The target was a GYD domain-containing protein from Amycolatopsis.

Target sequence: MAMRLQLTAGLEVLESWAETASQAERNVVYEALFAVGDGSAFLVYDIFGDPRDPGHFIVMVKAGLAMKVMVRRADSAFEIRYVGTVEDGVDTAAAAQETASPE

Starting minibinder and first reference: LSGLSKFQKKLYFNHERKRASYPKQEKKLLKELKKGAKKSIKPAKKWTKKQIEAFIDDLEFVLENTENMPDPAKEYLKNLIKLLKELAAQ

A model of the two together, with the target as the first chain:
Amino acid sequence: MAMRLQLTAGLEVLESWAETASQAERNVVYEALFAVGDGSAFLVYDIFGDPRDPGHFIVMVKAGLAMKVMVRRADSAFEIRYVGTVEDGVDTAAAAQETASPE
Amino acid sequence: LSGLSKFQKKLYFNHERKRASYPKQEKKLLKELKKGAKKSIKPAKKWTKKQIEAFIDDLEFVLENTENMPDPAKEYLKNLIKLLKELAAQ
């Protein structure tokens, strides 16, 4: 069974974020979603797991912009859970900051 | 594809064009993939064993169930899974 991005459950999240996003931000997020859907995102973006939310992947789209997608095993799909700044709902900033050494 | 707007289709074809270039960039991609896998496992050094194993299961599911995944992406995932298994075994 091929895994494909499912847009039905995540569209409200995406559309809510897009209402205030620039056209450039919208373009890069949509391209990232296509890359998630065929697995090429692992070549292009930094992708992290979320230890508090099994089944979720955190995709660093660009500086200051991340998205969180859930793997839905029942229908082999990705669902969009969050799009926005790292501070608002993504743990990768905390993980990245904790591994940074002040010198 | 038939459910996508005209604008979304334009972005899809742009993505497909980028994807087609990956075989020509294989040596560069493999070098970057080794660096990326080491970066990706750093947060996992602080996770519990159960959390690492859950992430491995998710990565294995994606690897096994993504149709038409580019070969370099498959190699990245296999390497990342290997490193995470080694980390969990400690």

Nothing was measured in a lab: the structures were computed, and each effect was judged from those predictions.

## Design 1: Y22F/D58M/F61E

The binder's Tyr22 rested on target Leu43, its Asp58 paired with target Arg73, and its Phe61 covered target Met3, Val71, Arg73 and Ser76. Mutating all three had a strongly negative predicted effect. No reliable binding pose emerged, perhaps because a salt bridge and aromatic packing went together.

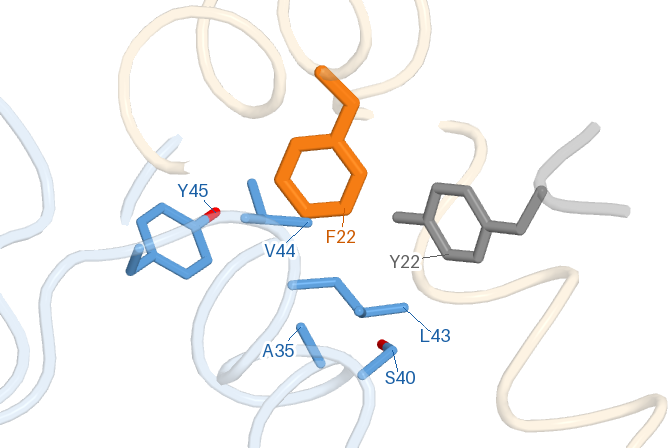
Y22F overlaid on the reference pose, with the old side chain gray, the new orange, and target residues including Leu43 and Val44 blue. Only one of the repeated predictions is pictured each time, with dashes for its possible hydrogen bonds; the text goes by what most predictions agree on, which may be fewer bonds.

## Design 2: H15N/K39L/S40Q

In the binder's first helix, His15 touched target Phe34, Ala35 and Asp38, Lys39 paired with target Asp46, and Ser40 hydrogen-bonded to the target's Ile47 backbone. The predicted effect was negative. Placement became uncertain, leaving no contacts to explain it.

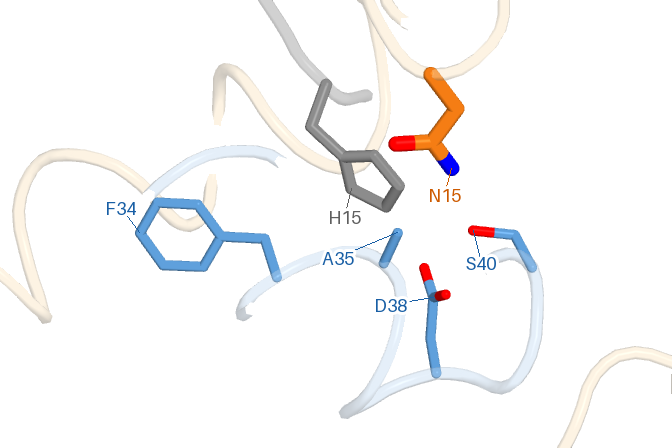
H15N overlaid on the reference pose, near target Phe34, Ala35 and Asp38.

## Design 3: D57E/A73I

The binder's Asp57 backbone hydrogen-bonded to target Arg73, and its Ala73 sat against target Leu43. This pair came out negative in the prediction. The pose was unresolved, so crowding by the larger isoleucine remained a guess.

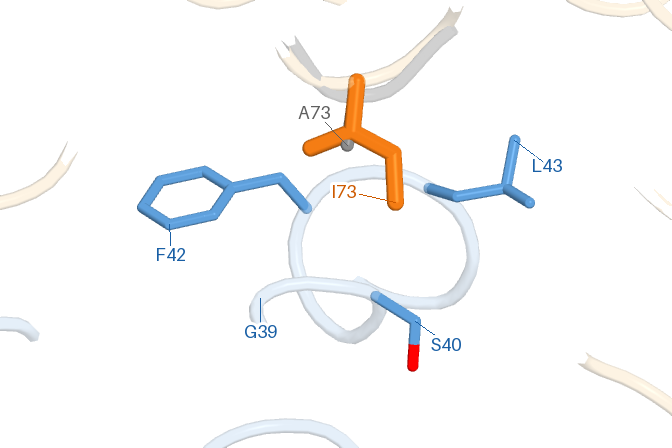
A73I beside target Phe42 and Leu43.

## Design 4: F7E/Q8I/G36K

Binder Phe7 lay on target Tyr30, Gln8 grazed target Phe34, and Gly36 had no lasting partner. The predicted effect was strongly positive, and this design became the reference. Glu7 only brushed target Gln23, but Ile8 packed against target Tyr30 and Phe34, and Lys36 hydrogen-bonded to the target backbone at Phe42 and Tyr45. Both additions plausibly helped.

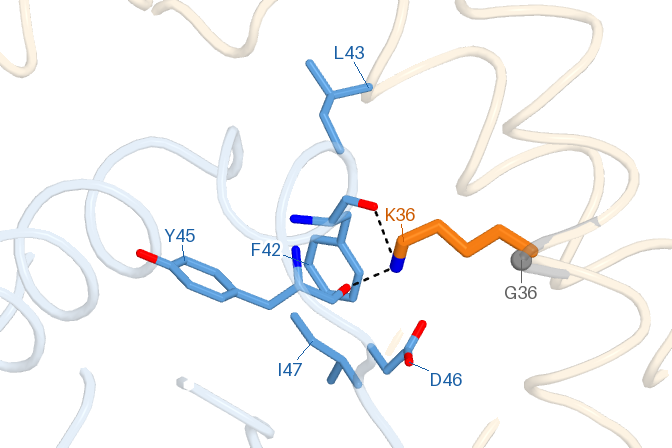
G36K near target Phe42 and Tyr45.

## Design 5: S5I/H15I/R19N

Binder Ser5 made no consistent contact, whereas His15 hydrogen-bonded to target Asp38 and Arg19 formed a salt bridge with it. A large negative effect was predicted. Ile5 stayed unengaged, Ile15 met target Glu31 and Phe34, and Asn19 offered Asp38 only a hydrogen bond, probably leaving that charge poorly compensated.

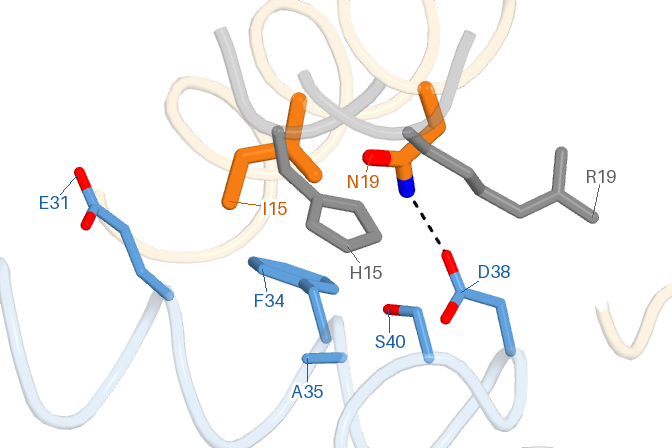
H15I/R19N with target Glu31, Phe34 and Asp38.

## Design 6: R19K/K36Y/F55T

Binder Arg19 held target Asp38, Lys36 bonded to the target backbone, and Phe55 covered target Phe48, Gly49 and Phe57. The predicted effect was sharply negative. Lys19 kept the salt bridge, but Tyr36 and Thr55 scarcely reached the target, suggesting that lost hydrogen bonds and packing mattered.

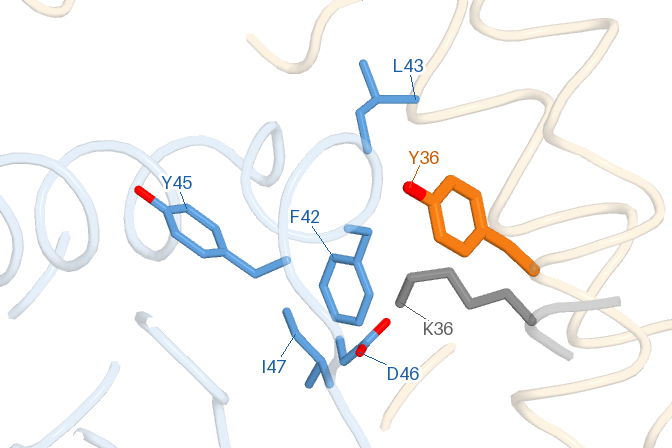
K36Y near target Phe42, Tyr45 and Asp46.

## Design 7: P72M

Pro72, in the binder's third helix, leaned on target Leu43. Its mutation was predicted to be neutral and was not kept. Methionine touched the same leucine, apparently an even nonpolar trade.

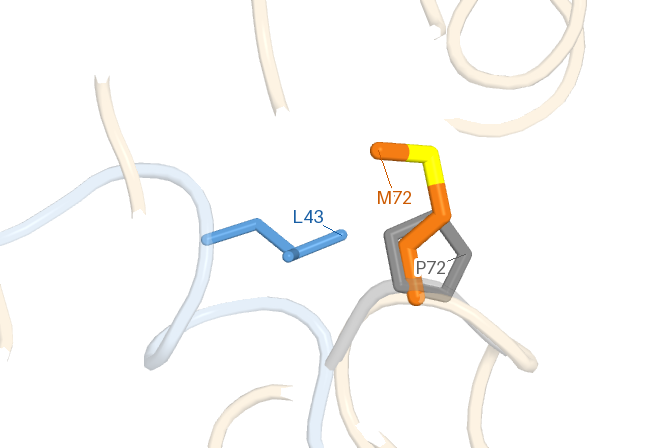
P72M beside target Leu43.

## Design 8: I8E

Binder Ile8 contacted the target's Tyr30 and Phe34. Here the predicted effect was negative. Glutamate retained only Tyr30, and its charge probably suited this aromatic patch less than a hydrophobic branch did.

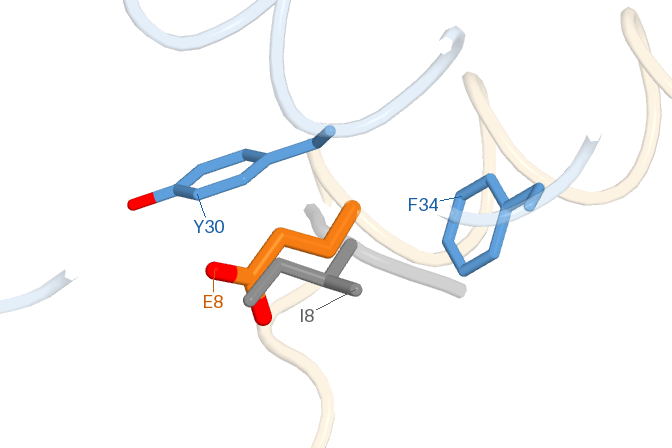
I8E with target Tyr30 and Phe34.

## Design 9: F61S/P70N

Binder Phe61 lay across target Val71, Arg73 and Ser76, while loop residue Pro70 met target Ser40. The prediction showed a strongly negative effect. No dependable pose remained; losing the ring's broad surface was a plausible cause, though neither mutation was tested alone.

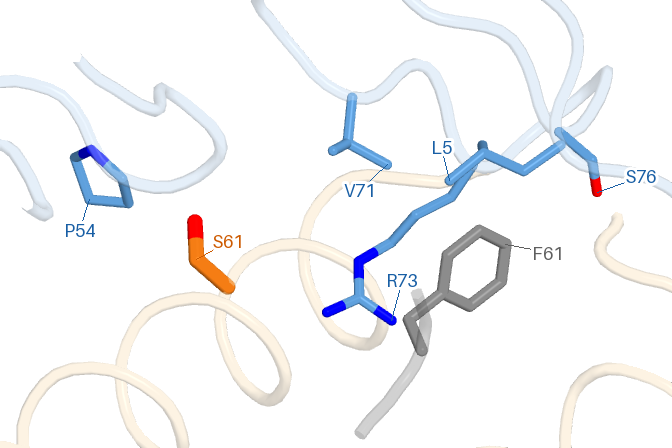
F61S overlaid on the reference pose, near target Val71, Arg73 and Ser76.

## Design 10: L59F

Leu59, in the binder's second helix, nestled against target Phe42 and Phe57. This single mutation had a large negative predicted effect. Phe59 kept both partners, but binder Phe55 lost target Phe48 and met Asp50, suggesting that the extra bulk displaced it.

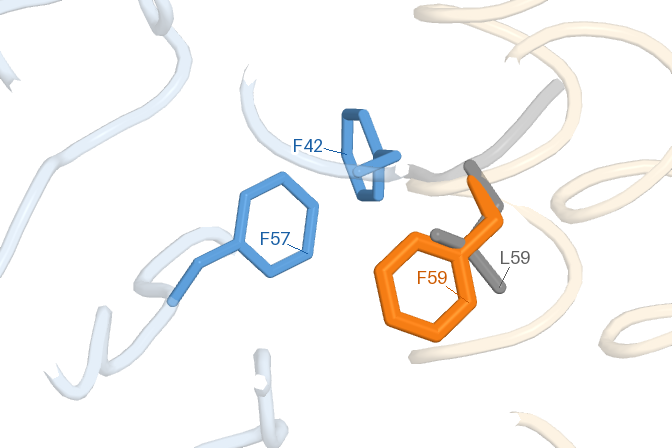
L59F with target Phe42 and Phe57.

## Design 11: N14Q/Y22Q/P72Y

Binder Asn14 grazed target Glu31, Tyr22 contacted target Ser40 and Leu43, and Pro72 shared that leucine. The predicted effect was strongly negative. Tyr72 still reached Leu43, but neither glutamine held a contact, which may have loosened the first helix.

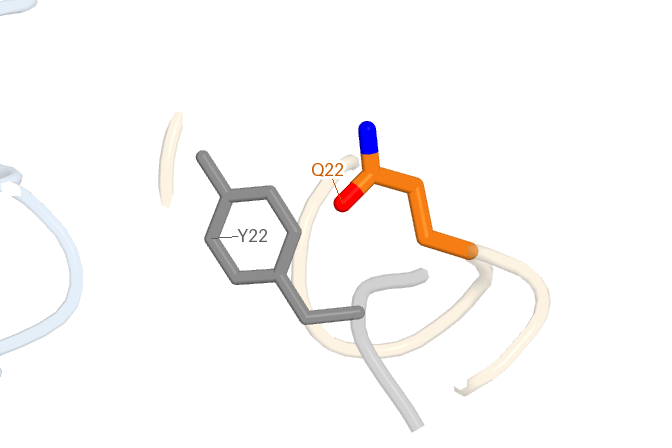
Y22Q, with the reference binder overlaid on the new pose and no target residue near enough to draw.

## Design 12: F55S/D58W

Binder Phe55 covered target Phe48, Gly49 and Phe57, and Asp58 bonded to target Arg73 and the Gly55 backbone. Together the mutations were predicted to be heavily negative. Ser55 lost contact, while Trp58 spread over target Pro54, Gly55, Val71 and Arg73. That packing apparently could not replace the original ring and polar bonds.

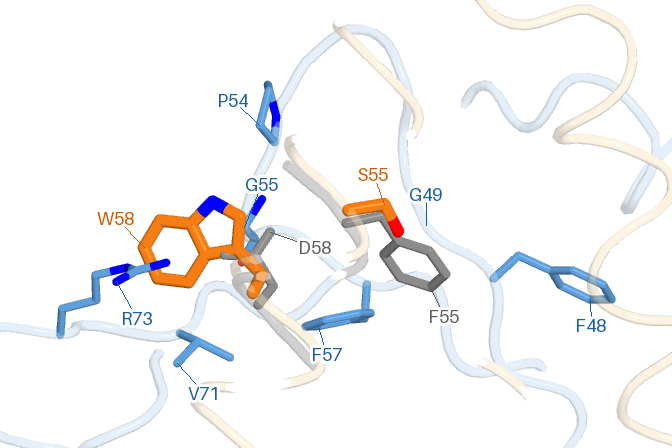
F55S/D58W among target Phe48, Gly55, Phe57 and Arg73.

## Design 13: L11A

Binder Leu11 pressed against the target helix at Asn27, Tyr30 and Glu31. The predicted effect was positive, making this the reference. Ala11 touched target Tyr30, Glu31 and Phe34, and binder Glu7 gained target Tyr30 and a salt bridge to Arg26. The smaller side chain probably let the helices settle together.

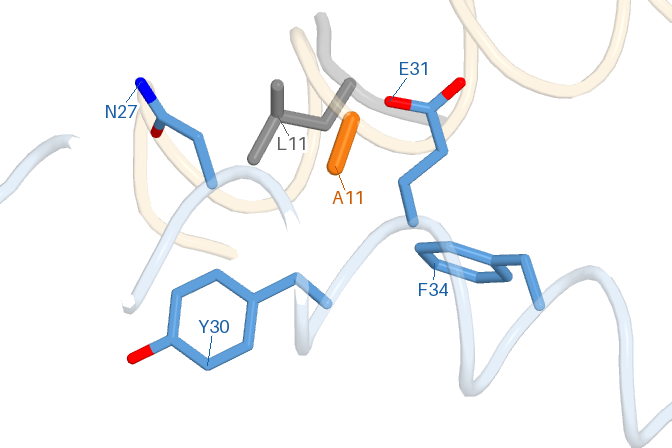
L11A facing target Asn27, Tyr30, Glu31 and Phe34.

## Design 14: W47P/F55Y/T66L

Binder Trp47 lay on target Gly49 and Pro51, Phe55 on target Phe48, Gly49 and Phe57, and Thr66 on target Met3 and Asp38. A strongly negative effect was predicted. Leu66 reached target Leu5 and Phe78, but Pro47 disengaged and Tyr55 lost Phe48, losses that seemingly outweighed the gain.

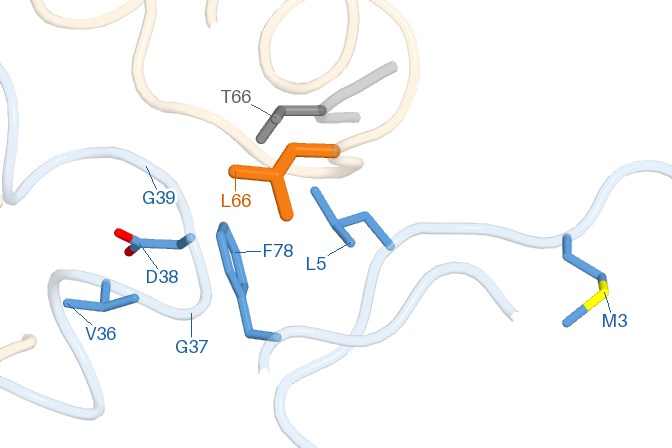
T66L near target Met3, Leu5, Asp38 and Phe78.

## Design 15: R19H/F55V/D57L

Binder Arg19 paired with target Asp38, Phe55 contacted target Phe48 and Phe57, and the Asp57 backbone bonded to target Arg73. The predicted effect was negative. Leu57 preserved the backbone bond, but His19 made only a hydrogen bond and Val55 missed both aromatics, the likelier costs.

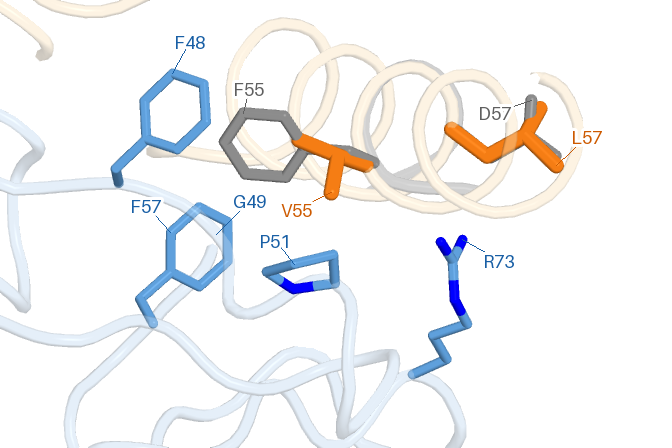
F55V/D57L with target Phe48, Gly49, Phe57 and Arg73.

## Design 16: E7D

Binder Glu7 paired with target Arg26 and touched Tyr30. Shortening it was neutral in the prediction, so the reference stood. Asp7 kept both contacts and hydrogen-bonded to target Gln23; either acid seemed to serve.

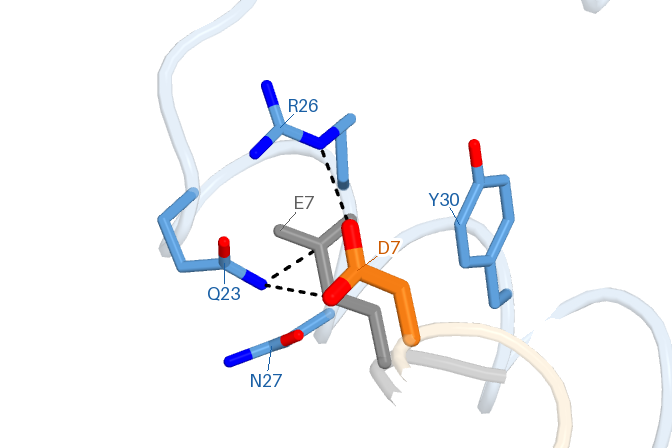
E7D near target Gln23, Arg26 and Tyr30.

## Design 17: Y12V/E67H

Binder Tyr12 met target Phe34, and loop residue Glu67 met target Ala2. The predicted effect was negligible, and neither mutation was kept. Both replacements retained those partners, suggesting tolerant positions.

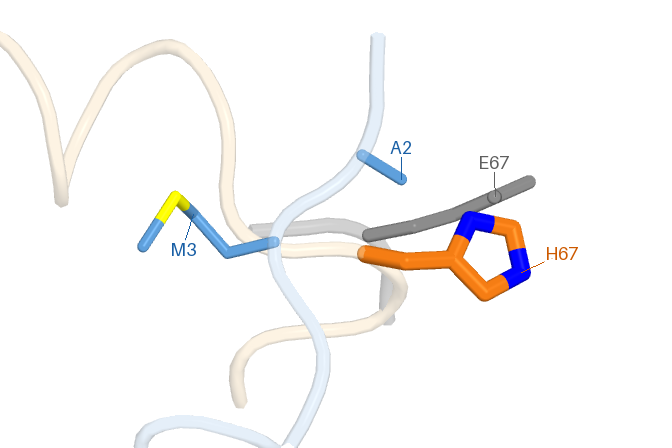
E67H beside target Ala2 and Met3.

## Design 18: P43K/P72M

Binder Pro43 touched target Phe48 and Ala94, and Pro72 touched target Leu43. With a positive predicted effect, this pair became the reference. Lys43 kept Phe48, Met72 only skimmed Leu43, and binder Lys36 traded its hydrogen bonds for packing against target Tyr45. Since P72M alone had been neutral on an earlier reference, relieving proline strain in the first helix was a plausible explanation.

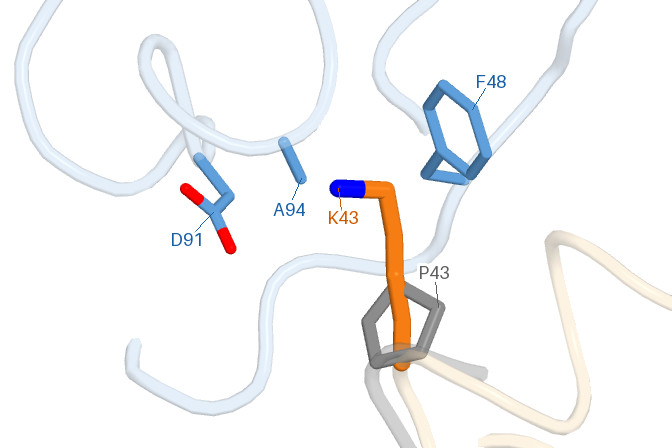
P43K near target Phe48, Asp91 and Ala94.

## Design 19: K46E

Binder Lys46 had no persistent target partner in the reference. Reversing its charge had a neutral predicted effect and was not carried forward. Glu46 was equally unengaged, which probably explained the indifference.

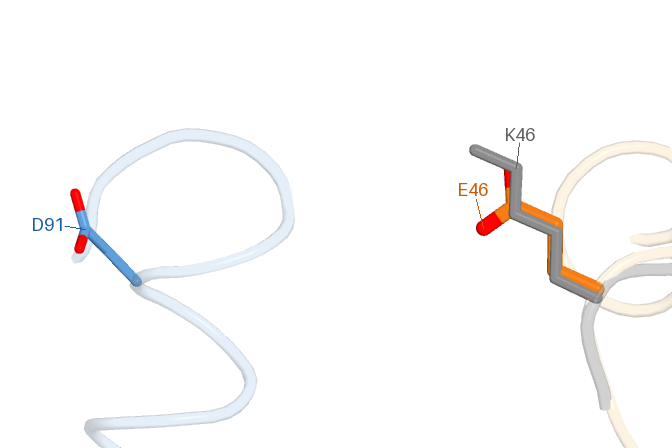
K46E with target Asp91.

## What the predictions favored

The best design overall carried F7E/Q8I/L11A/G36K/P43K/P72M, with a strongly positive predicted effect relative to the start and a confidently modelled interface.

Final sequence: LSGLSKEIKKAYFNHERKRASYPKQEKKLLKELKKKAKKSIKKAKKWTKKQIEAFIDDLEFVLENTENMPDMAKEYLKNLIKLLKELAAQ

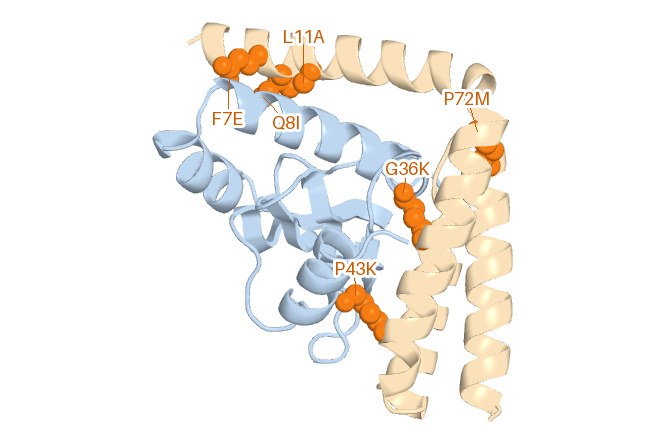
The final complex, with the target pale blue, the binder pale orange and the mutated side chains as orange spheres.

Against the target helix bearing Arg26, Tyr30 and Phe34, the predictions favored an acid at binder position 7, a hydrophobic side chain at 8 and a small one at 11. Further along, they favored binder His15 and Arg19 at target Asp38, Tyr22 against target Leu43, and lysines at 36 and 43, although this evidence came from combined mutations.

Across the target's strands, the preferred binder kept aromatic Trp47, Phe55 and Phe61, with Asp58 pairing with target Arg73, again judged from combined mutations. Every design that replaced binder Phe55 or Phe61 fared worse. The clearest single changes to avoid were an acid at binder position 8 and phenylalanine in place of Leu59, while binder positions 12, 46 and 67 tolerated the substitutions tried.